How does a small protein grip a surface where greasy side chains sit among charged ones? The site on this NadR/Ttd14 AAA domain-containing protein is mostly helical, and it mixes alanine, leucine and methionine with lysine, arginine and acidic residues. A binder has to cover the nonpolar parts without stranding a charge away from water.

The target's sequence is: MKIAIVGPESCGKSTLAQDLSAALNAPWVAEYVREYFAQKGTNDYQLSDIIAIAQGQLAAEAAHNAPLLICDTTALVCKIWAQVRYGHCPDALTALYHPQDYALHLLTRPDLPWEPDPLRENPNDRDYLFDLYEADLKASGANYVVVAGARKRRLAIAMEEVLELRKKSND

The starting design, a minibinder of 68 residues, is: GIIAESQGYLAGLEAQDPNDPVNRVYIRLARQALDELLANAGKSEKIMRERAEQIRFLYEFYTDPAND

Computed backbone of the complex, before any changes:
Amino acid sequence: MKIAIVGPESCGKSTLAQDLSAALNAPWVAEYVREYFAQKGTNDYQLSDIIAIAQGQLAAEAAHNAPLLICDTTALVCKIWAQVRYGHCPDALTALYHPQDYALHLLTRPDLPWEPDPLRENPNDRDYLFDLYEADLKASGANYVVVAGARKRRLAIAMEEVLELRKKSND
Amino acid sequence: GIIAESQGYLAGLEAQDPNDPVNRVYIRLARQALDELLANAGKSEKIMRERAEQIRFLYEFYTDPAND
């Protein structure tokens, strides 16, 4: 089963992914976007780059053959990104996000200090982006839980939810 | 041994604030891991080591003030 960690930038997604991976001895998939732009050699981008990033993220997920996989982001981040940057999300990108492929989405609340990132455009939009993520998850009927607070509280919330899912699948 | 060390880490979690809802989750997870470790004693050294590492991780992660 796949667990997705989603939410605005600088909200502790990668930290939670690594912590959850260590705690459950499960593989995790890092954000593809950083590798994509490192290989491209520039931070300039078009909508076609966002689609390619979503495809690369899904390919990284598909390369794993494990009973539990922790995904640091999904194609949802690319969908929200396109909507915010260009005012729309093309059908090709929307079709890449399958919320029912994830047993659980962990949505990170932006209650951590924002950190500068050359791939991130505006530190004050995190609350707005969080609302966009939650609205999409609700509209799609995705299974999701909000994670908030200090690092050990976030891990506790995440582990308890994943444990409950594992218990149900063993029944 | 690995069992005694794992029991020690669980006792260390139990010695923290029992009224902290976060601590109660870490205790539950460590107890579950210890049960699995014991169930695999004499059966799978790999599973025993993985569960012991999980229990140690939970204790060290919870008690590290950097994670508050």

Every structure and binding outcome here is computed by a predictive model, not measured. Each round makes its swaps in the binder, working from the running best.

## Round 1: F61→K

Binder F61, on helix 3, lies against target D19, R151, K152 and L155. What does F61→K do? Predicted binding is far weaker, and the binder can no longer be placed with confidence. The likely trouble is a positive charge replacing a nonpolar group beside the target's R151 and K152.

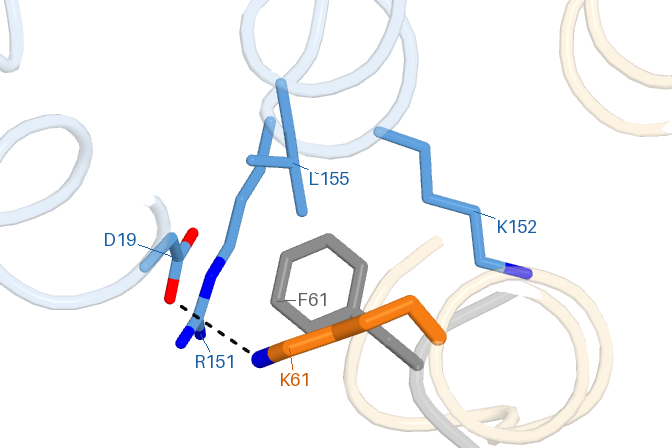
F61→K beside target D19, R151, K152 and L155, with the old side chain gray, the new one orange and target residues blue. Dashes in these pictures mark polar contacts in a single prediction; the text counts only contacts that most of the models share.

## Round 2: L29→F

On helix 2, binder L29 touches target M159 and L163. How does L29→F fare? Predicted affinity rises, and this becomes the running best. The ring keeps those neighbors and reaches target L24, while binder E50 and Q54 settle against target N25. Fuller coverage of the nonpolar patch may be what helps in this setting.

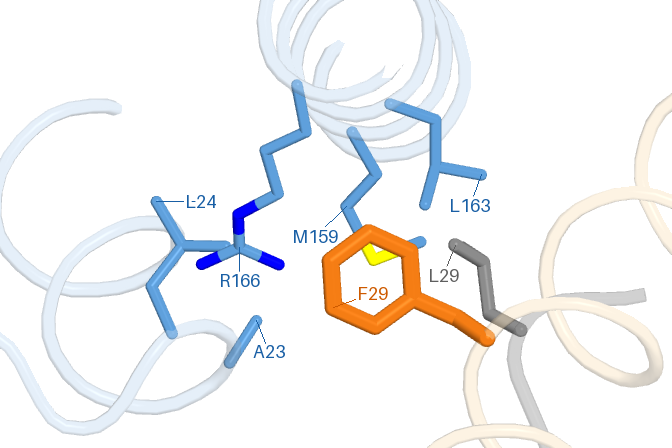
L29→F with target A23, L24, M159, L163 and R166.

## Round 3: V25→I/D68→W

Binder V25 meets target A156, M159 and E160, and binder D68 forms a salt bridge with target K152. What comes of V25→I/D68→W? The design ranks lower. Isoleucine keeps valine's partners, but tryptophan merely leans on K152, and binder V22 leaves target R153. The lost charge pair is a plausible cost, though neither swap is tested alone.

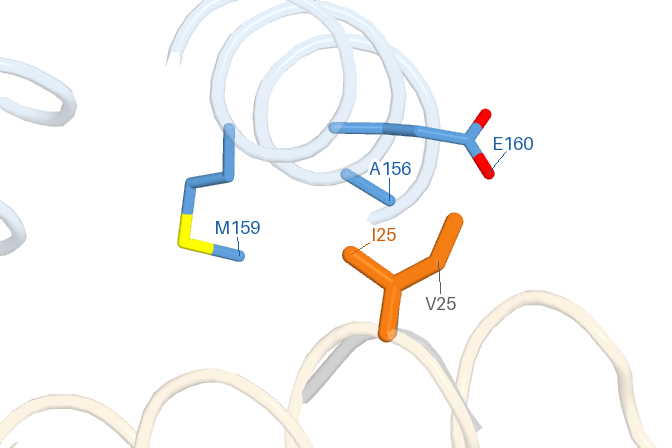
V25→I with target A156, M159 and E160.

## Round 4: Y26→R

Binder Y26 hydrogen-bonds to the backbone of target K152 and nestles among K152, L155, A156 and M159. What happens with Y26→R? Predicted affinity falls sharply. Arginine retains only M159, and binder V22 pulls away from target K152 and R153. This largely nonpolar hollow probably suits a ring better than a flexible, charged chain.

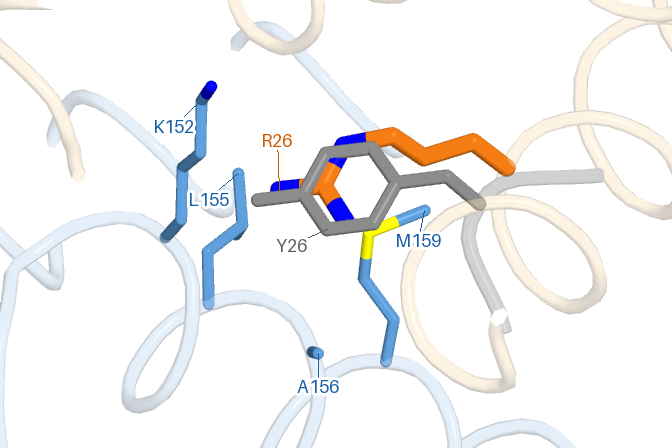
Y26→R among target K152, L155, A156 and M159.

## Round 5: F57→I

Binder F57, on helix 3, covers target D19, A22, A23 and L155. How does F57→I compare? It ranks far lower. Isoleucine reaches only A22, which suggests that being greasy is not enough here. The target's small alanines leave a shallow surface that a broad ring can span.

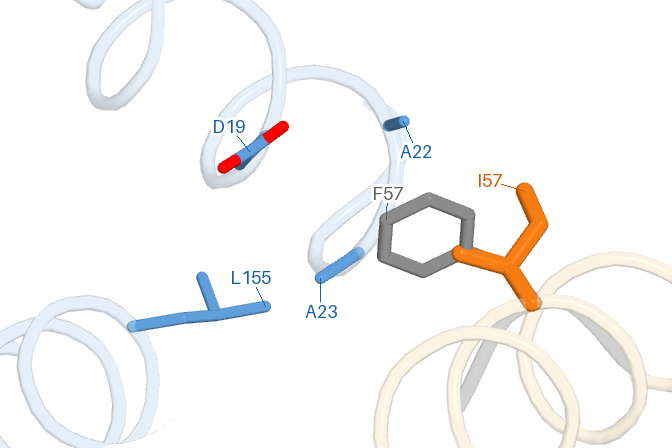
F57→I against target D19, A22, A23 and L155.

## Round 6: E50→T

Earlier in helix 3, binder E50 hydrogen-bonds to target N25. What is the effect of E50→T? Predicted binding is about the same, and the swap is not kept. Threonine touches N25 without bonding to it, so that bond seems to be worth little, perhaps because water can take its place.

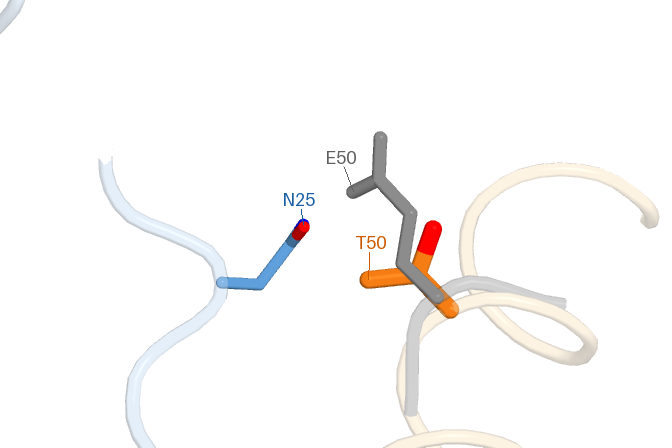
E50→T next to target N25.

## Round 7: V25→W

Binder V25 rests on target A156, M159 and E160. Where does V25→W leave the design? Predicted affinity holds roughly level, so valine stays. Tryptophan lies across target R153, A156 and I157, while binder Y26 loses target L155 and M159, and binder F29 trades target L24 for A156 and E160. Gains and losses appear to cancel.

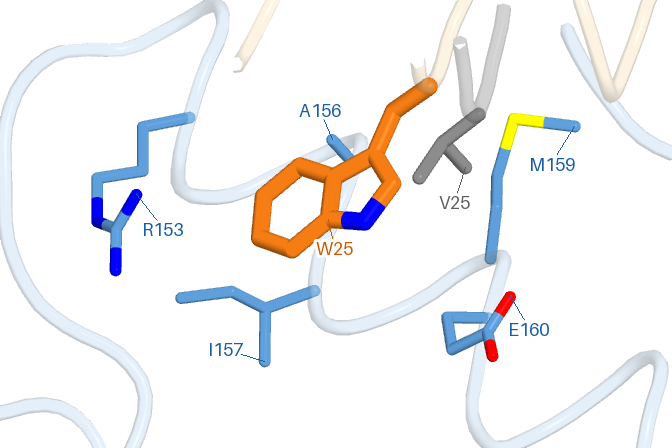
V25→W with target R153, A156, I157, M159 and E160.

## Round 8: F57→Q/D68→S

Binder F57 spans the patch around target A22 and A23, and binder D68 pairs with target K152. What follows from F57→Q/D68→S? Predicted binding is much weaker. Glutamine only grazes A22, and serine replaces the salt bridge with a hydrogen bond. Round 5 makes the missing ring the likelier cause, although both swaps could contribute.

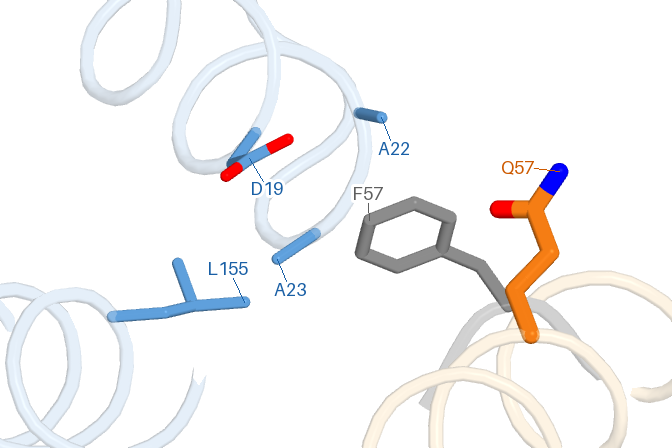
F57→Q near target D19, A22, A23 and L155.

## Round 9: E50→R/N67→D

Binder E50 bonds to target N25. In the binder's tail, N67 hydrogen-bonds to target R151 and, backbone to backbone, to K152. How does E50→R/N67→D turn out? The design ranks far lower. Both new residues stay in contact with those partners, but their hydrogen bonds are gone. Since round 6 gives up the N25 bond at little cost, a disturbed tail or the arginine itself may be responsible.

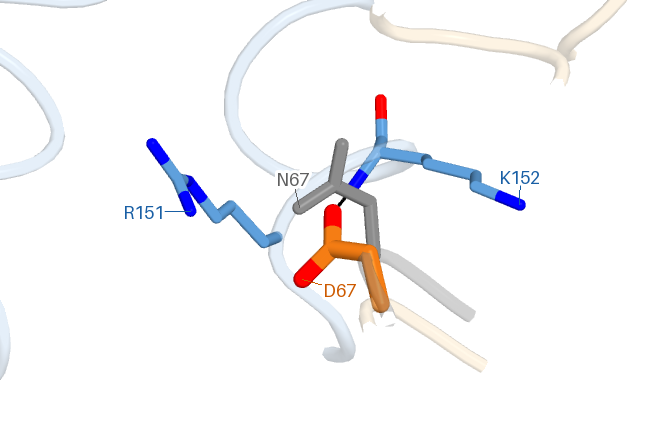
N67→D beside target R151 and K152.

## Round 10: V25→E/Y26→M

Binder V25 sits by target E160, and binder Y26 bonds to the backbone of target K152. What does V25→E/Y26→M bring? There is a steep fall in predicted affinity. The new glutamate lies close to the like-charged E160, while methionine touches target L155 and M159 but loses K152 and A156. Repulsion and the loss of the ring are both credible causes.

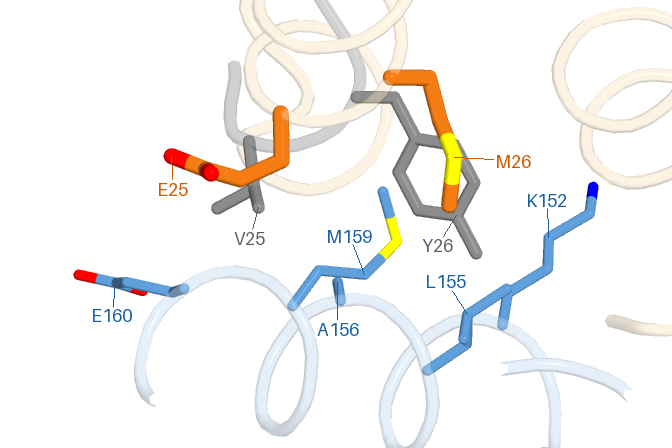
V25→E/Y26→M with target K152, L155, A156, M159 and E160.

## Round 11: R28→E/F29→V

Binder R28 forms a salt bridge with target E160 and touches L163, while binder F29 contacts target L24, M159 and L163. What happens with R28→E/F29→V? Predicted binding is stronger, and the pair enters the running best. Glutamate keeps L163 and finds a different partner, target K167. Valine holds M159 and L163, and binder L58 now reaches target A23. The new charge pair, a closer fit around the smaller side chain, or both could explain the gain.

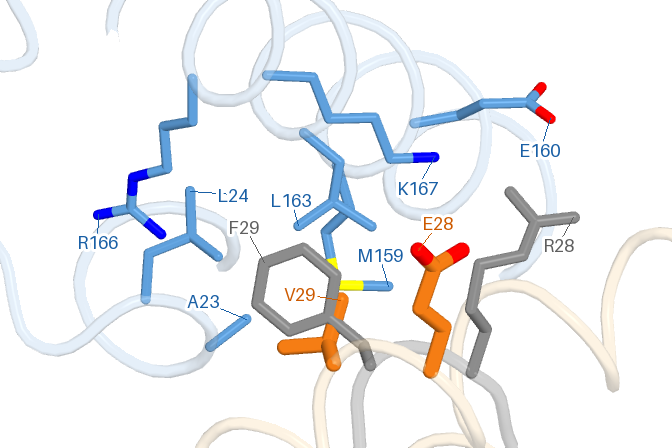
R28→E/F29→V with target L24, M159, E160, L163 and K167.

## Round 12: F61→V

Binder F61 now lies against target D19, R151 and L155. How does F61→V fare? The ranking hardly moves, and phenylalanine stays. Valine touches target K152 instead. Set beside round 1, which uses an earlier design, this suggests that nonpolar character matters more here than size.

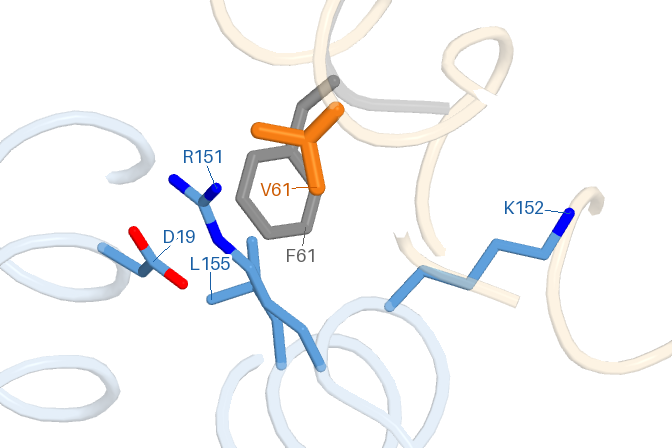
F61→V among target D19, R151, K152 and L155.

## Round 13: R51→Q/F57→I

Binder R51 just brushes target N25, and binder F57 covers target D19, A22 and A23. What comes of R51→Q/F57→I? Predicted affinity falls. Glutamine is as peripheral as arginine, isoleucine again reaches only A22, and binder E50 loses its bond to N25. The resemblance to round 5 points toward the lost ring.

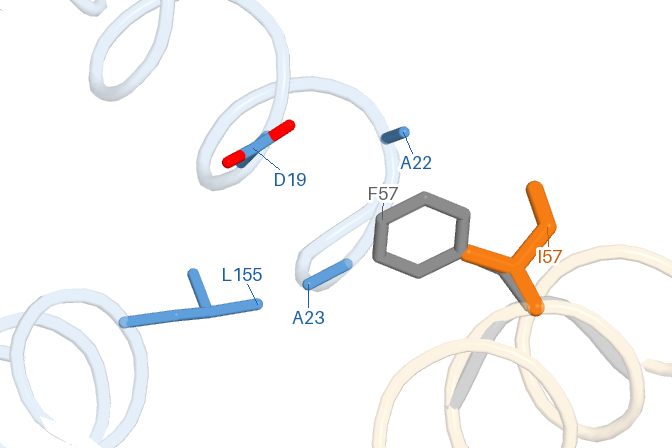
F57→I with target D19, A22, A23 and L155.

## Round 14: F61→V/Y62→F

Binder F61 meets target D19, R151 and L155, while binder Y62 touches target K152 and bonds to it through its own backbone. What does F61→V/Y62→F do? Predicted binding is essentially unchanged, and neither swap is kept. Valine only skims the target, and phenylalanine stays against K152 without the bond. Neither the ring at 61 nor the hydroxyl at 62 looks essential.

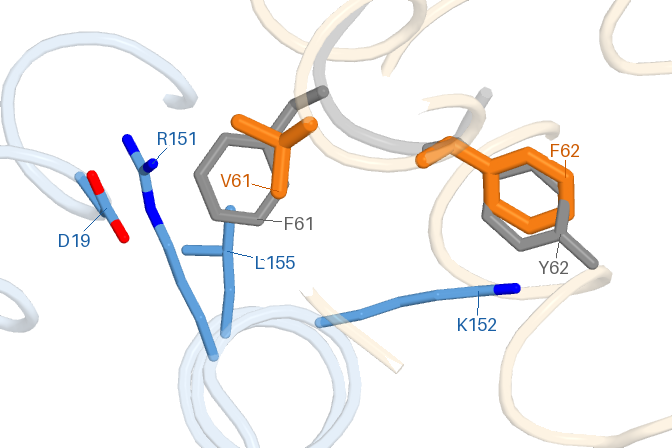
F61→V/Y62→F near target D19, R151, K152 and L155.

## Round 15: V22→F

On helix 2, binder V22 touches target K152 and A156. How does V22→F compare? It ranks about level and is set aside. The ring meets target R153 and A156, but the link from binder E28 to target K167 breaks, as does the bond from binder E50 to target N25. The extra bulk seems to redistribute contacts for no net benefit.

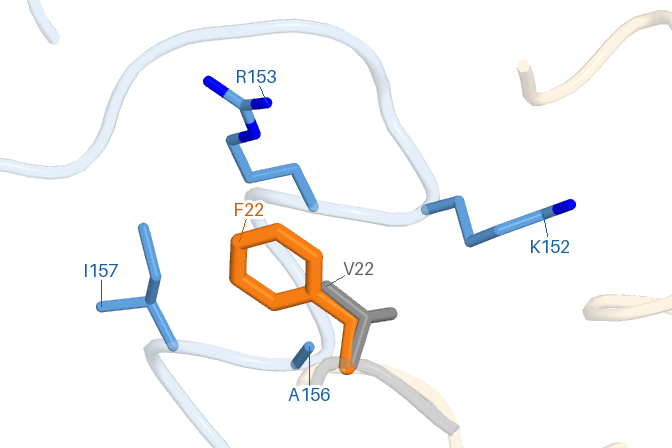
V22→F with target K152, R153, A156 and I157.

## Round 16: Y62→F/D68→G

Binder Y62 and D68 both engage target K152, by a backbone hydrogen bond and a salt bridge respectively. What follows from Y62→F/D68→G? Predicted affinity stays about where it is, and the running best stands. Both new residues bond to K152 through their backbones, and binder N67 gains a backbone bond to target R151. These may offset the salt bridges lost at binder positions 68 and 28.

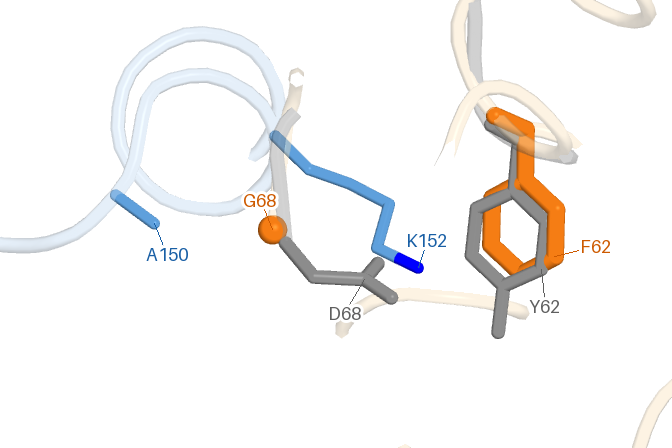
Y62→F/D68→G beside target A150 and K152.

## Round 17: Y26→F/F61→L

Binder Y26 bonds to the backbone of target K152, and binder F61 rests on target D19, R151 and L155. Where does Y26→F/F61→L land? It roughly ties the running best, which stays. Phenylalanine loses the bond but still contacts target K152, L155, A156 and M159, and leucine meets D19, K152 and L155. At 26, the ring apparently matters more than its hydroxyl.

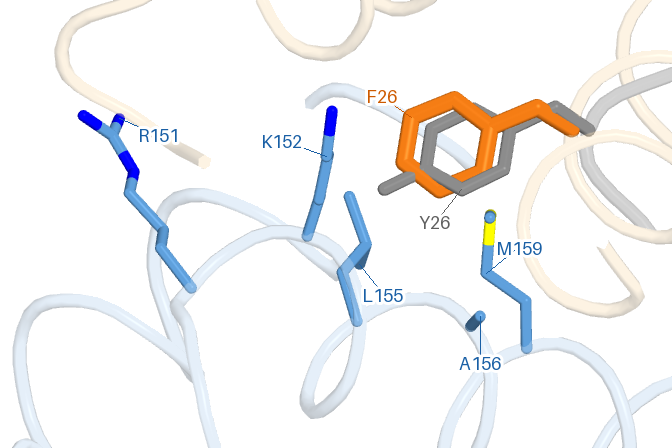
Y26→F among target R151, K152, L155, A156 and M159.

## Round 18: R51→K

Binder R51 makes only glancing contact with target N25. What is the effect of R51→K? Little changes in predicted binding, so arginine remains. Lysine is just as marginal a contact, as might be expected when a swap preserves charge at the rim of an interface.

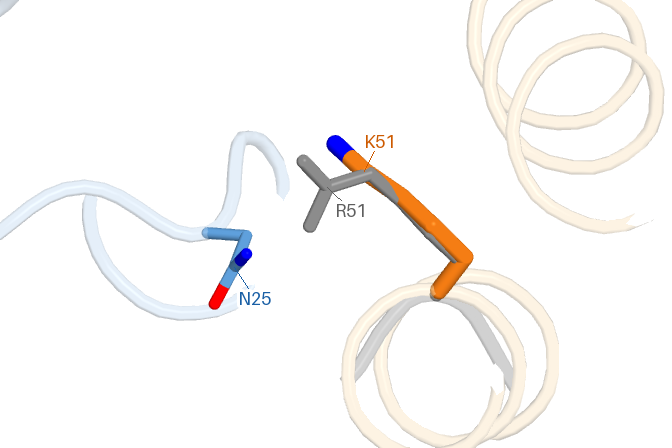
R51→K next to target N25.

## Round 19: E50→Q/Q54→L

Binder E50 bonds to target N25, while binder Q54 bonds to the backbone of target A23 and touches L24 and N25. How does E50→Q/Q54→L turn out? Predicted affinity falls a long way. Both bonds vanish, leucine simply rests on A23, and binder E28, F57 and L58 each lose some contact. Because position 50 tolerates threonine, suspicion falls on leucine, whose side chain cannot satisfy a polar backbone group, but that swap is not isolated.

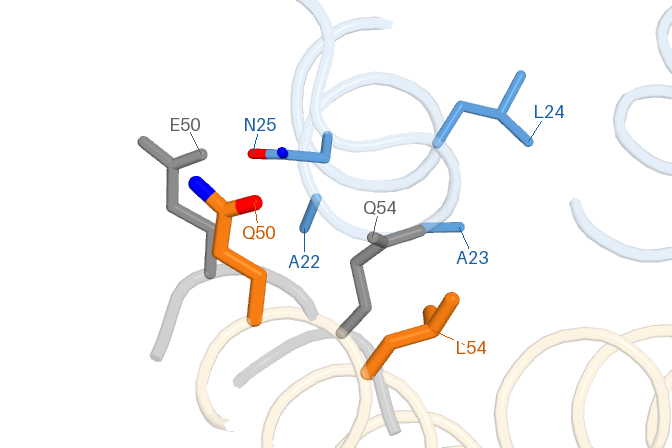
E50→Q/Q54→L with target A22, A23, L24 and N25.

## The resulting design

The overall best comes from round 11 and ranks far higher than the start. It differs by R28→E/L29→V, with position 29 passing through phenylalanine on the way.

Its sequence is: GIIAESQGYLAGLEAQDPNDPVNRVYIEVARQALDELLANAGKSEKIMRERAEQIRFLYEFYTDPAND

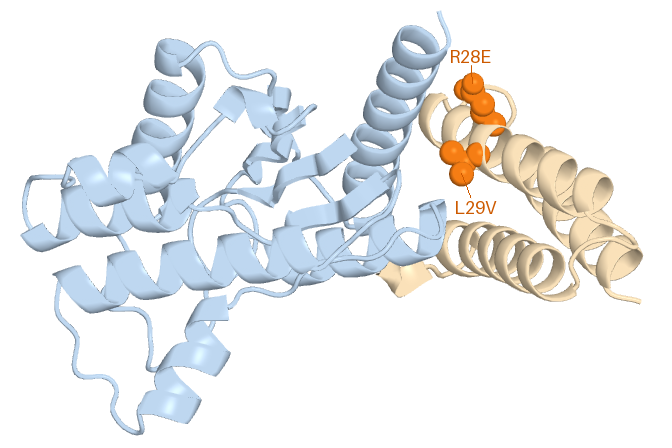
The final complex, with the target pale blue, the binder pale orange and the changed side chains, E28 and V29, as orange spheres.

## What this target wants

The predictions favor aromatic rings at binder positions 26 and 57. The first fills the space among target K152, L155, A156 and M159, where tyrosine or phenylalanine appears to serve. The second covers target A22 and A23, and every design without it ranks lower.

Around these, the best model has a nonpolar residue at 29 against target M159 and L163, together with a glutamate at 28 facing target K167. It also keeps binder Q54 and N67, which hydrogen-bond to the target's backbone, though the evidence for each comes from paired swaps. Binder positions 22, 25 and 61 accept nonpolar side chains of different sizes, and 50, 51, 62 and 68 each tolerate some change.

The predictions argue against replacing either key ring with a nonaromatic side chain, and against a positive charge at 61, beside target R151 and K152. More tentatively, they disfavor an acid at 25, next to target E160, and a purely greasy side chain at 54, where the target's backbone offers a hydrogen bond.